# Tuning a minibinder for a STAS domain protein

The target is a STAS domain-containing protein from Methylophilus. The site is mostly helical, with hydrophobic side chains surrounding a glutamine and several acidic residues in the neighbouring loops.

Target sequence: MINTNEARCALTFSGELNIYNVAETLAQIKAEMSKTLPIYVDLSEVDEADAAGLQILMAIRLHTLSHGLAFQLENPSEAVMALIELSDMAGFFGVTQVLTDIAA

Starting binder, 91 residues: PKVIEVEDPGIEFVWLDPDDEEDREALEELKEEYDVVSERSKKGKNVRTYVFRGKDDDDEDILVVVIVYDGKDREPVDEYFDLLRELVFDN

A model of the two together, with the target as the first chain:
Amino acid sequence: MINTNEARCALTFSGELNIYNVAETLAQIKAEMSKTLPIYVDLSEVDEADAAGLQILMAIRLHTLSHGLAFQLENPSEAVMALIELSDMAGFFGVTQVLTDIAA
Amino acid sequence: PKVIEVEDPGIEFVWLDPDDEEDREALEELKEEYDVVSERSKKGKNVRTYVFRGKDDDDEDILVVVIVYDGKDREPVDEYFDLLRELVFDN
């Protein structure tokens, strides 16, 4: 049996998630987003995120909640994790095992 | 202003037009009522973004995620919110 992990929806983003590229990003999401498969969001190449980027990620998570799909953020950058932690959304995104230890 | 409201969890996605007086007042009200968790802008860009956290009228946690966009071409914001609404509600 060959398991290729193609039984999941993988969304991969890169660069900055901001208002200037968000419409193109959302169009891609709508074209690729599954209503039946687990959704995995690969953030390893995302250098910066602002509130528009957060809105996109939250909208994806809300989509998975409404369709009963598994959801996971993969490889979030320090910038993305900082924003998630500052907004206290770690539980919402299910990233309890990838929390950064920020000594402040 | 464009607003998407979600309950459980309490979330608002907001776009404000800085050329609109009511939208400018709404932003100032948010700053007075909620804690600013994040405020970001990029030099040379026509956008400022905010994340606010606080309590709604029912004393329940709420997160308000705001984009203030002052670009001359407003079509990208309109497309953005149409797509965002479709993704959230998937109707």

Every structure here, and every gain, loss or tie, is a computational estimate rather than a measurement. Each candidate adds script-chosen mutations to the current lead, the best design so far, and they carry forward only if the candidate beats it.

## Y50V and L87I

Q: What do Y50V and L87I do to predicted binding?

A: Decline. Binder Tyr50 only grazes target Ala51, and valine loses that touch. Ile87 keeps the leucine's contacts with target Ile29, Met33 and Ala59 and adds Leu26. Elsewhere, binder Thr49 loses its hydrogen bond to the target's Ala51 backbone. Neither mutation can be singled out.

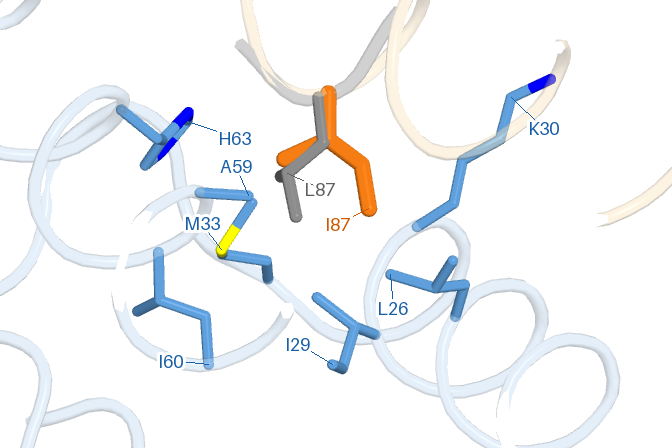
L87I near target Leu26, Ile29, Met33 and Ala59, with the old side chain gray, the new one orange and target residues blue. Only one of the repeated predictions is pictured each time, with dashes for its possible hydrogen bonds; the text follows the consensus of the predictions, so the two can differ.

## I11A and K42Y

Q: Will the target be bound less tightly after I11A and K42Y?

A: No, about equally tightly, by prediction. Alanine gives up most of binder Ile11's packing against target Met58 and Phe92. In a binder loop, Tyr42 trades lysine's salt bridges with target Glu16 and Glu48 for a hydrogen bond to Asp50. Gains and losses may cancel.

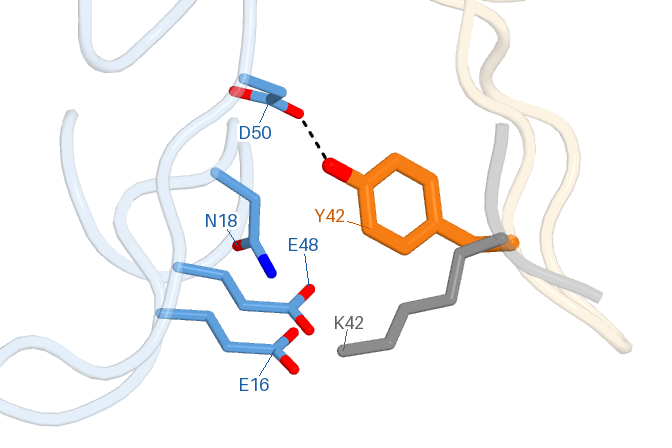
K42Y beside target Glu16, Glu48 and Asp50.

## T49K and V51I

Q: With T49K and V51I, would the complex be more or less stable?

A: Far less stable, in the model. In the current lead, binder Thr49 sits against target Asp50 and Ala51, while Val51, on the same strand, brushes target Ala51 and Leu54. The candidate cannot be placed reliably, so crowding by the larger side chains is only a guess.

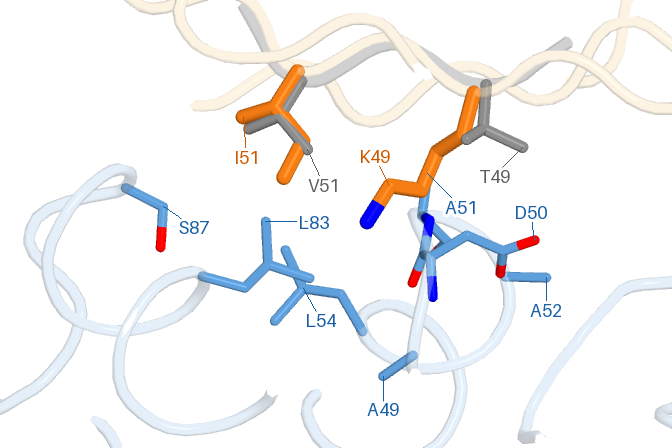
T49K and V51I overlaid on the earlier pose, near target Asp50, Ala51 and Leu54.

## E86L and L87K

Q: Quick check on E86L and L87K: gain, loss, or wash?

A: A large predicted loss. On the binder's second helix, Glu86 pairs with target Lys30, and Leu87 nestles among target Ile29, Met33 and Ala59. No trustworthy pose emerges, but removing a salt bridge while putting charge into a greasy patch is plausibly costly.

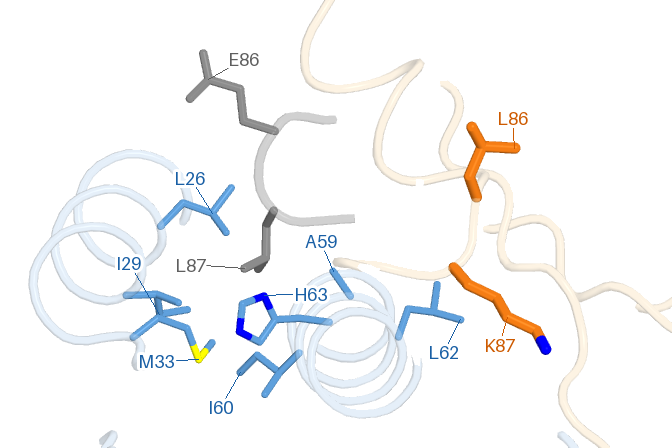
E86L and L87K overlaid on the earlier pose, near target Ile29, Met33 and Ala59.

## R40Y and T49H

Q: How do R40Y and T49H affect recognition of the target?

A: Predicted recognition looks essentially the same. Binder position 40 only skims target Ala49 with either side chain. His49 gives up threonine's hydrogen bond but rests against target Ala51 and Leu83, suggesting that the bond is dispensable and some extra bulk fits here.

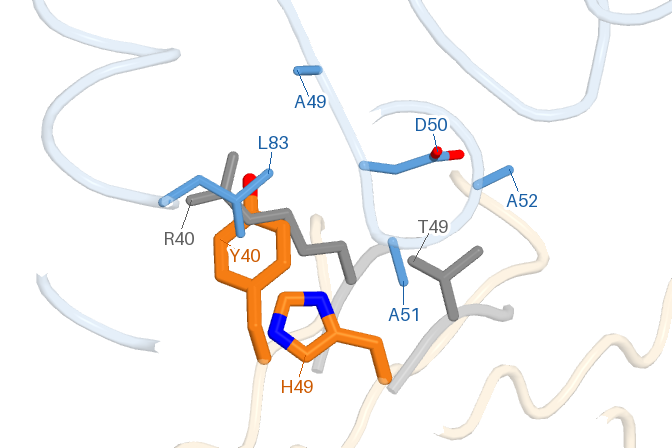
R40Y and T49H beside target Ala49, Ala51 and Leu83.

## F13Q and I67L

Q: Briefly, what is the binding consequence of F13Q and I67L?

A: A steep predicted decline. Binder Phe13 covers target Gln55, Met58 and Leu62, while polar glutamine reaches only the first two. Binder Ile67 touches target Ile19, Ala52 and Gln55, while leucine meets only Ala51. Thinner packing from either strand could be responsible.

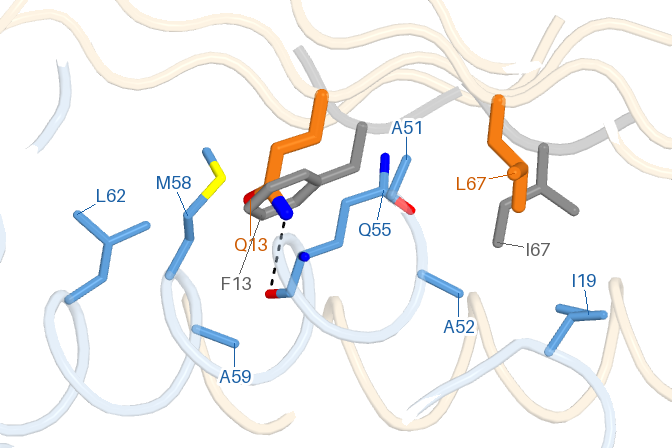
F13Q and I67L with target Ile19, Ala51, Gln55 and Met58.

## K45E and L84Y

Q: Do K45E and L84Y loosen the binder's hold?

A: Yes, the predicted hold is much looser. Binder position 45 touches target Tyr20 with either charge. Tyr84 presses on target Gln55 and Ala59, which leucine only brushes, and binder Leu63 loses target Met58 and Met89. The bulky ring may push neighbouring surfaces apart, though the charge reversal could also matter.

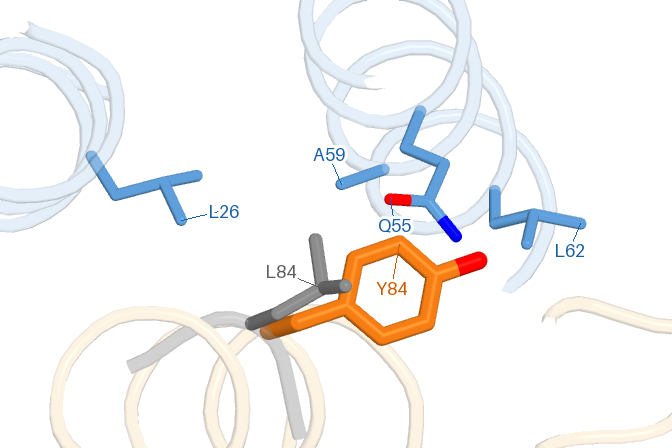
L84Y against target Leu26, Gln55 and Ala59.

## F13L, R40N and L87F

Q: Would F13L, R40N and L87F make the complex more or less stable?

A: Less stable, as modelled. Binder Leu13 lacks phenylalanine's contact with target Leu62, and Asn40 stays peripheral. Phe87 keeps leucine's partners and adds target Lys30. Binder Leu63 also loses target Met58, but the three mutations cannot be disentangled.

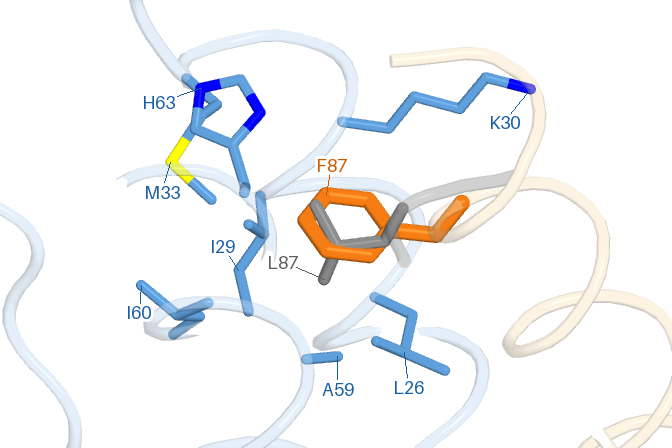
L87F among target Ile29, Lys30, Met33 and Ala59.

## F13V and D90M

Q: F13V with D90M: gain, loss, or wash?

A: A large computed loss. With no dependable pose, only the old contacts offer clues. Valine is probably too short to replace binder Phe13 over target Gln55 and Met58, and methionine cannot reproduce Asp90's salt bridge to target Lys35.

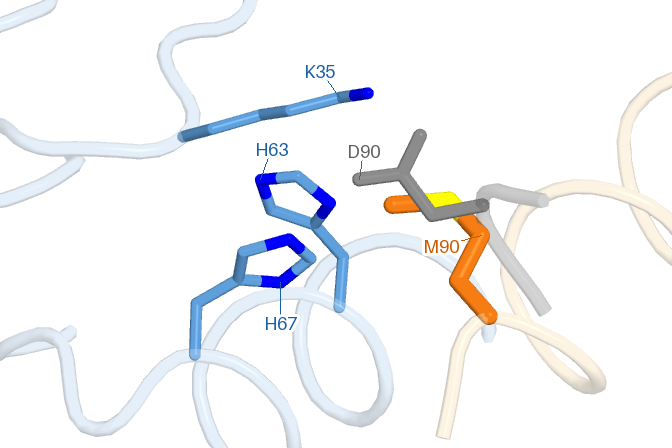
D90M near target Lys35, His63 and His67.

## P9I, E79Y and L84S

Q: What happens to recognition with P9I, E79Y and L84S?

A: It is predicted to suffer badly. Binder Pro9 leans on target Phe92, Glu79 has no steady partner, and Leu84 lightly touches target Leu26, Gln55 and Ala59. The new arrangement is uncertain. Losing proline's rigidity in the loop or leucine's hydrophobic bulk in the helix might unsettle the binder.

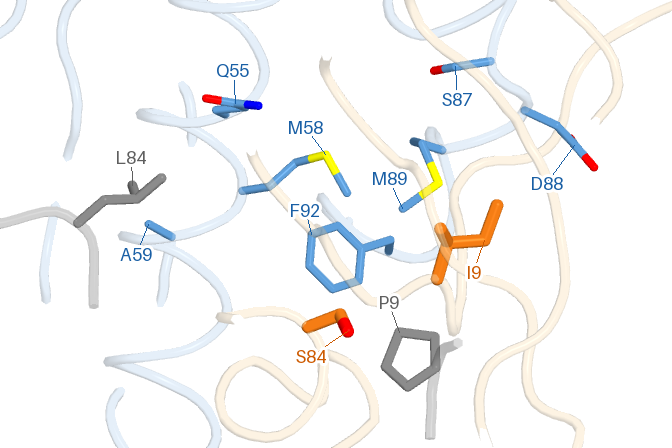
P9I and L84S overlaid on the earlier pose, near target Gln55, Ala59 and Phe92.

## F13H and N46I

Q: In short, what do F13H and N46I do to binding?

A: They cause a sharp predicted decline. Histidine puts a more polar ring where binder Phe13 meets target Met58. Isoleucine alters the binder loop where Asn46 makes a backbone hydrogen bond to target Tyr20. The modelled complex is too uncertain to show which contacts survive.

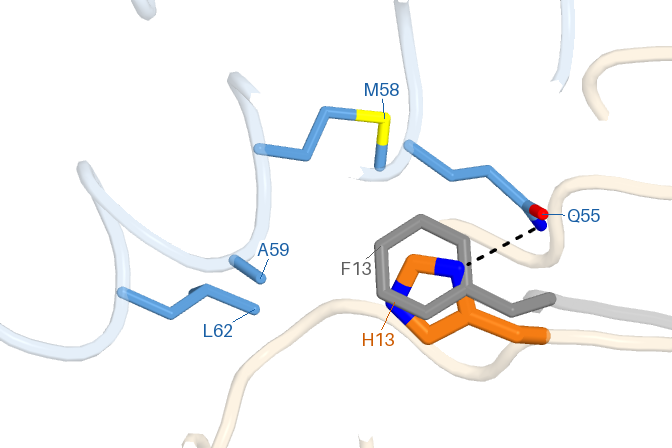
F13H beside target Gln55, Met58 and Leu62.

## R53N and D90N

Q: Will the target be held less tightly after R53N and D90N?

A: Yes, less tightly, by prediction. Binder Arg53 reaches target Asp88, whereas asparagine merely grazes target Leu86. Asn90 exchanges a salt bridge with target Lys35 for a hydrogen bond to Ser66. Both mutations remove a charge complementary to the target, which may explain the drop.

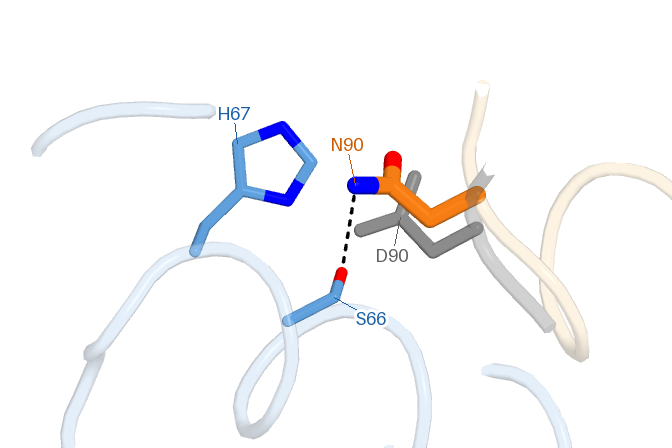
D90N near target Ser66 and His67, with the old binder overlaid on the new pose.

## S38Q and V65L

Q: If S38Q and V65L go in, is the complex more or less stable?

A: More stable, in the model, so this becomes the current lead. Binder Ser38 hardly reaches target Leu83, but the longer glutamine packs against it and hydrogen-bonds to the target's Ala49 backbone. Leu65 keeps valine's contact with target Leu54 and backbone bond to Gln55, while losing Ala51 and Met58. Glutamine's reach is an appealing explanation, though it is not tested alone.

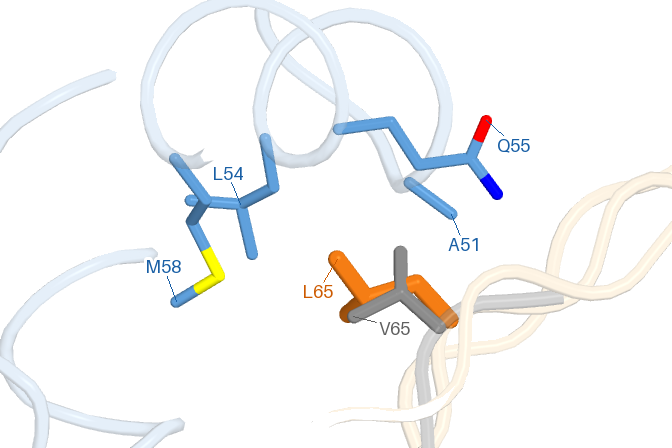
V65L with target Ala51, Leu54, Gln55 and Met58.

## N46P, R53K and Y80H

Q: Are N46P, R53K and Y80H a gain, a loss, or a wash?

A: A predicted gain, and all three carry forward. Binder Lys53 forms a salt bridge with target Asp88, where arginine only packs. His80 preserves tyrosine's hydrogen bond to target Gln55, shifting its packing from target Val22 and Leu26 to Ile19, Ala52 and Ile56. Pro46 gives up the backbone bond to target Tyr20, but may stiffen its loop.

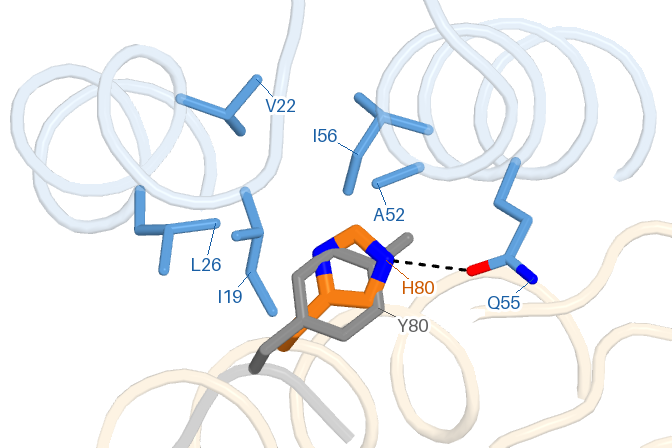
Y80H among target Ile19, Ala52, Gln55 and Ile56.

## V47T and P76L

Q: How well does the binder recognise the target after V47T and P76L?

A: Predicted recognition improves, and both join the current lead. Binder Thr47 replaces valine's packing on target Tyr20 with a backbone hydrogen bond, and binder Lys42 gains one too. On the second helix, Leu76 reaches target Val22 and Ala23, where proline touches Ile19. A better-anchored loop and new hydrophobic packing may both contribute.

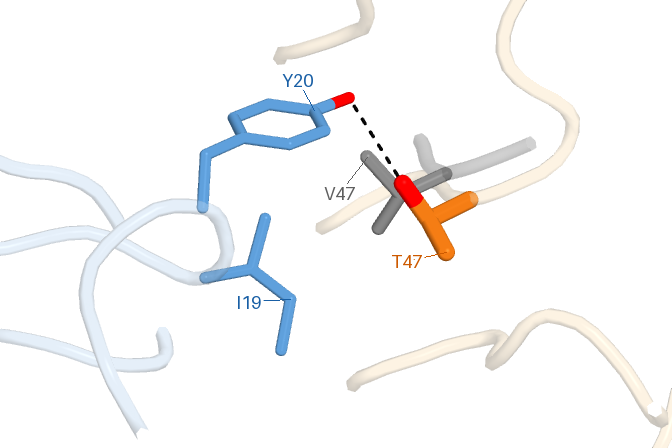
V47T beside target Ile19 and Tyr20.

## K42Y and R74K

Q: What effect do K42Y and R74K have on predicted binding?

A: Negligible. Binder Tyr42 loses lysine's salt bridge to target Glu16 and backbone bond to Tyr20, apparently compensating by touching target Ile19 and hydrogen-bonding to Asp50. Binder position 74 makes no lasting contact either way.

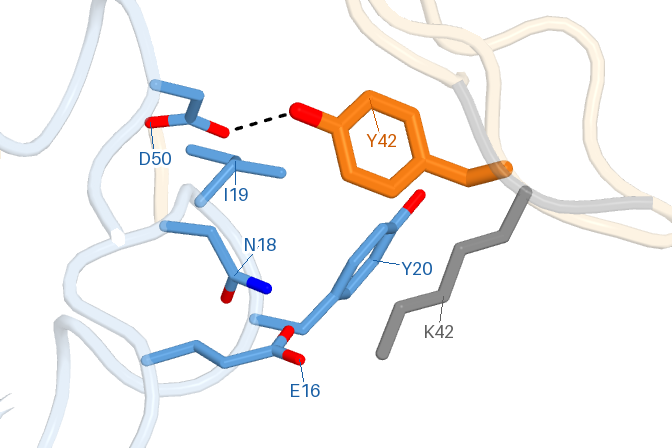
K42Y with target Glu16, Ile19, Tyr20 and Asp50.

## W15T and L63S

Q: Is binding weaker after W15T and L63S?

A: Yes, it is predicted to be weaker. Threonine loses binder Trp15's contact with target Gln55. Ser63 hydrogen-bonds to the target's Ser87 backbone but abandons leucine's packing against target Met58 and Met89. A polar bond probably cannot repay the surface lost by shrinking both side chains.

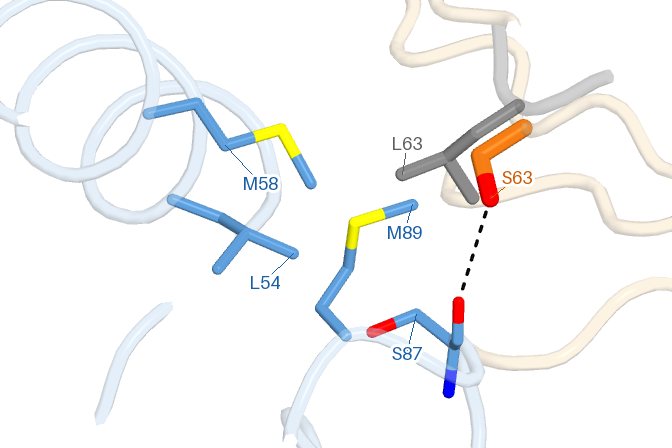
L63S near target Met58, Ser87 and Met89.

## K42Y and D90G

Q: Would K42Y and D90G leave the complex more or less stable?

A: About equally stable, as computed. Binder Tyr42 again swaps target Glu16 for Asp50. In the current lead, Asp90 only brushes target Lys35 and His67, so glycine seems to have little to lose.

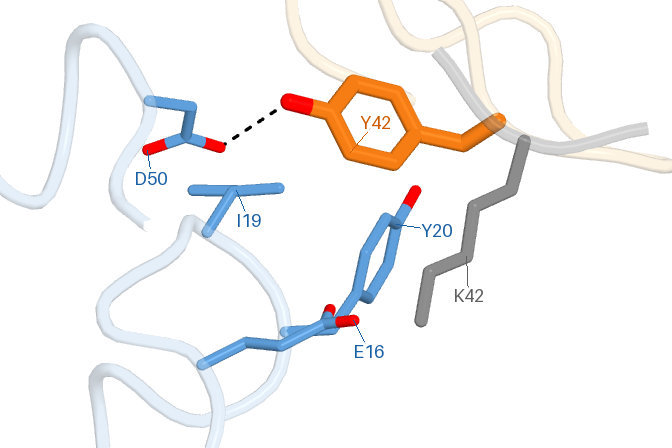
K42Y alongside target Glu16, Ile19, Tyr20 and Asp50.

## V37I, V51I and L65V

Q: Quick check on V37I, V51I and L65V: gain, loss, or wash?

A: A predicted loss. Binder Ile37 still touches target Leu86, Ile51 adds target Leu54, and the restored Val65 regains target Ala51, so the local contacts don't explain it. Binder Gln38, however, loses its hold on target Ala49 and Leu83, suggesting an indirect cost.

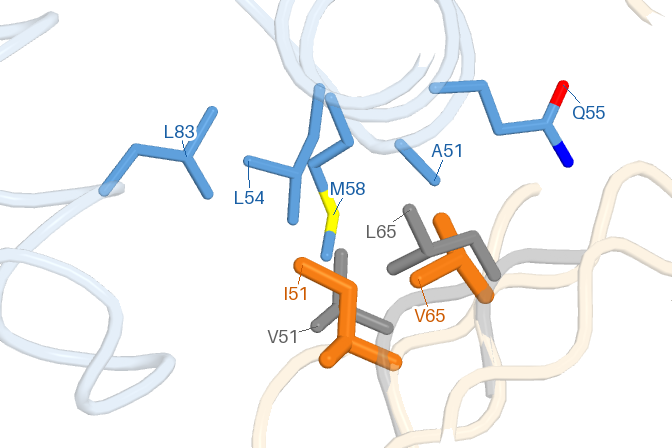
L65V and V51I with target Ala51, Leu54, Gln55 and Leu83.

## The best design: S38Q, N46P, V47T, R53K, V65L, P76L and Y80H

With these seven mutations, the binder is predicted to be far better than the start, and its modelled interface is confident.

Final sequence: PKVIEVEDPGIEFVWLDPDDEEDREALEELKEEYDVVQERSKKGKPTRTYVFKGKDDDDEDILVLVIVYDGKDRELVDEHFDLLRELVFDN

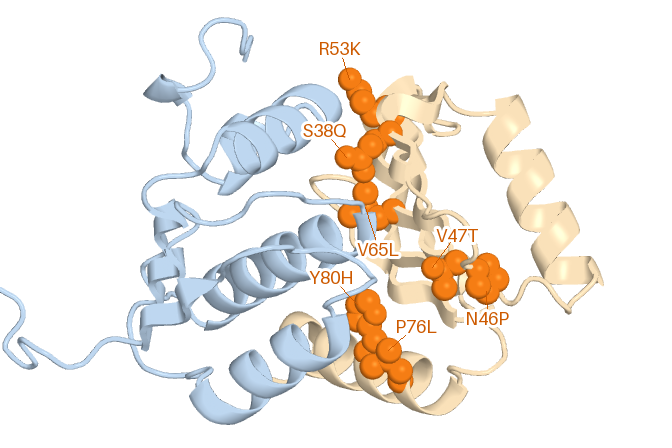
The final complex, with the target pale blue, the binder pale orange and side chains that differ from the start as orange spheres.

## What this target wants

The predictions favor a hydrophobic centre. The binder's strands lay Ile11, Phe13, Leu63, Leu65 and Ile67 across target Ile19, Leu54, Met58, Met89 and Phe92. Its second helix sets leucines 76, 83, 84 and 87 against target Val22, Leu26, Ile29, Met33 and Ala59.

They also favor well-placed polar anchors: binder His80 and the Leu65 backbone bonding to target Gln55, a glutamine at 38 reaching target Ala49, a positive charge at 53 facing target Asp88, and a loop making backbone bonds to target Tyr20. Binder position 42 accepts lysine or tyrosine.

Because mutations always arrive in groups, the warnings are inferences. The predictions lean against replacing binder Phe13, Leu84 or Leu87, since every candidate that does so falls behind. They also disfavor shrinking Trp15 and Leu63 together, and both candidates with isoleucine at binder position 51 fare worse.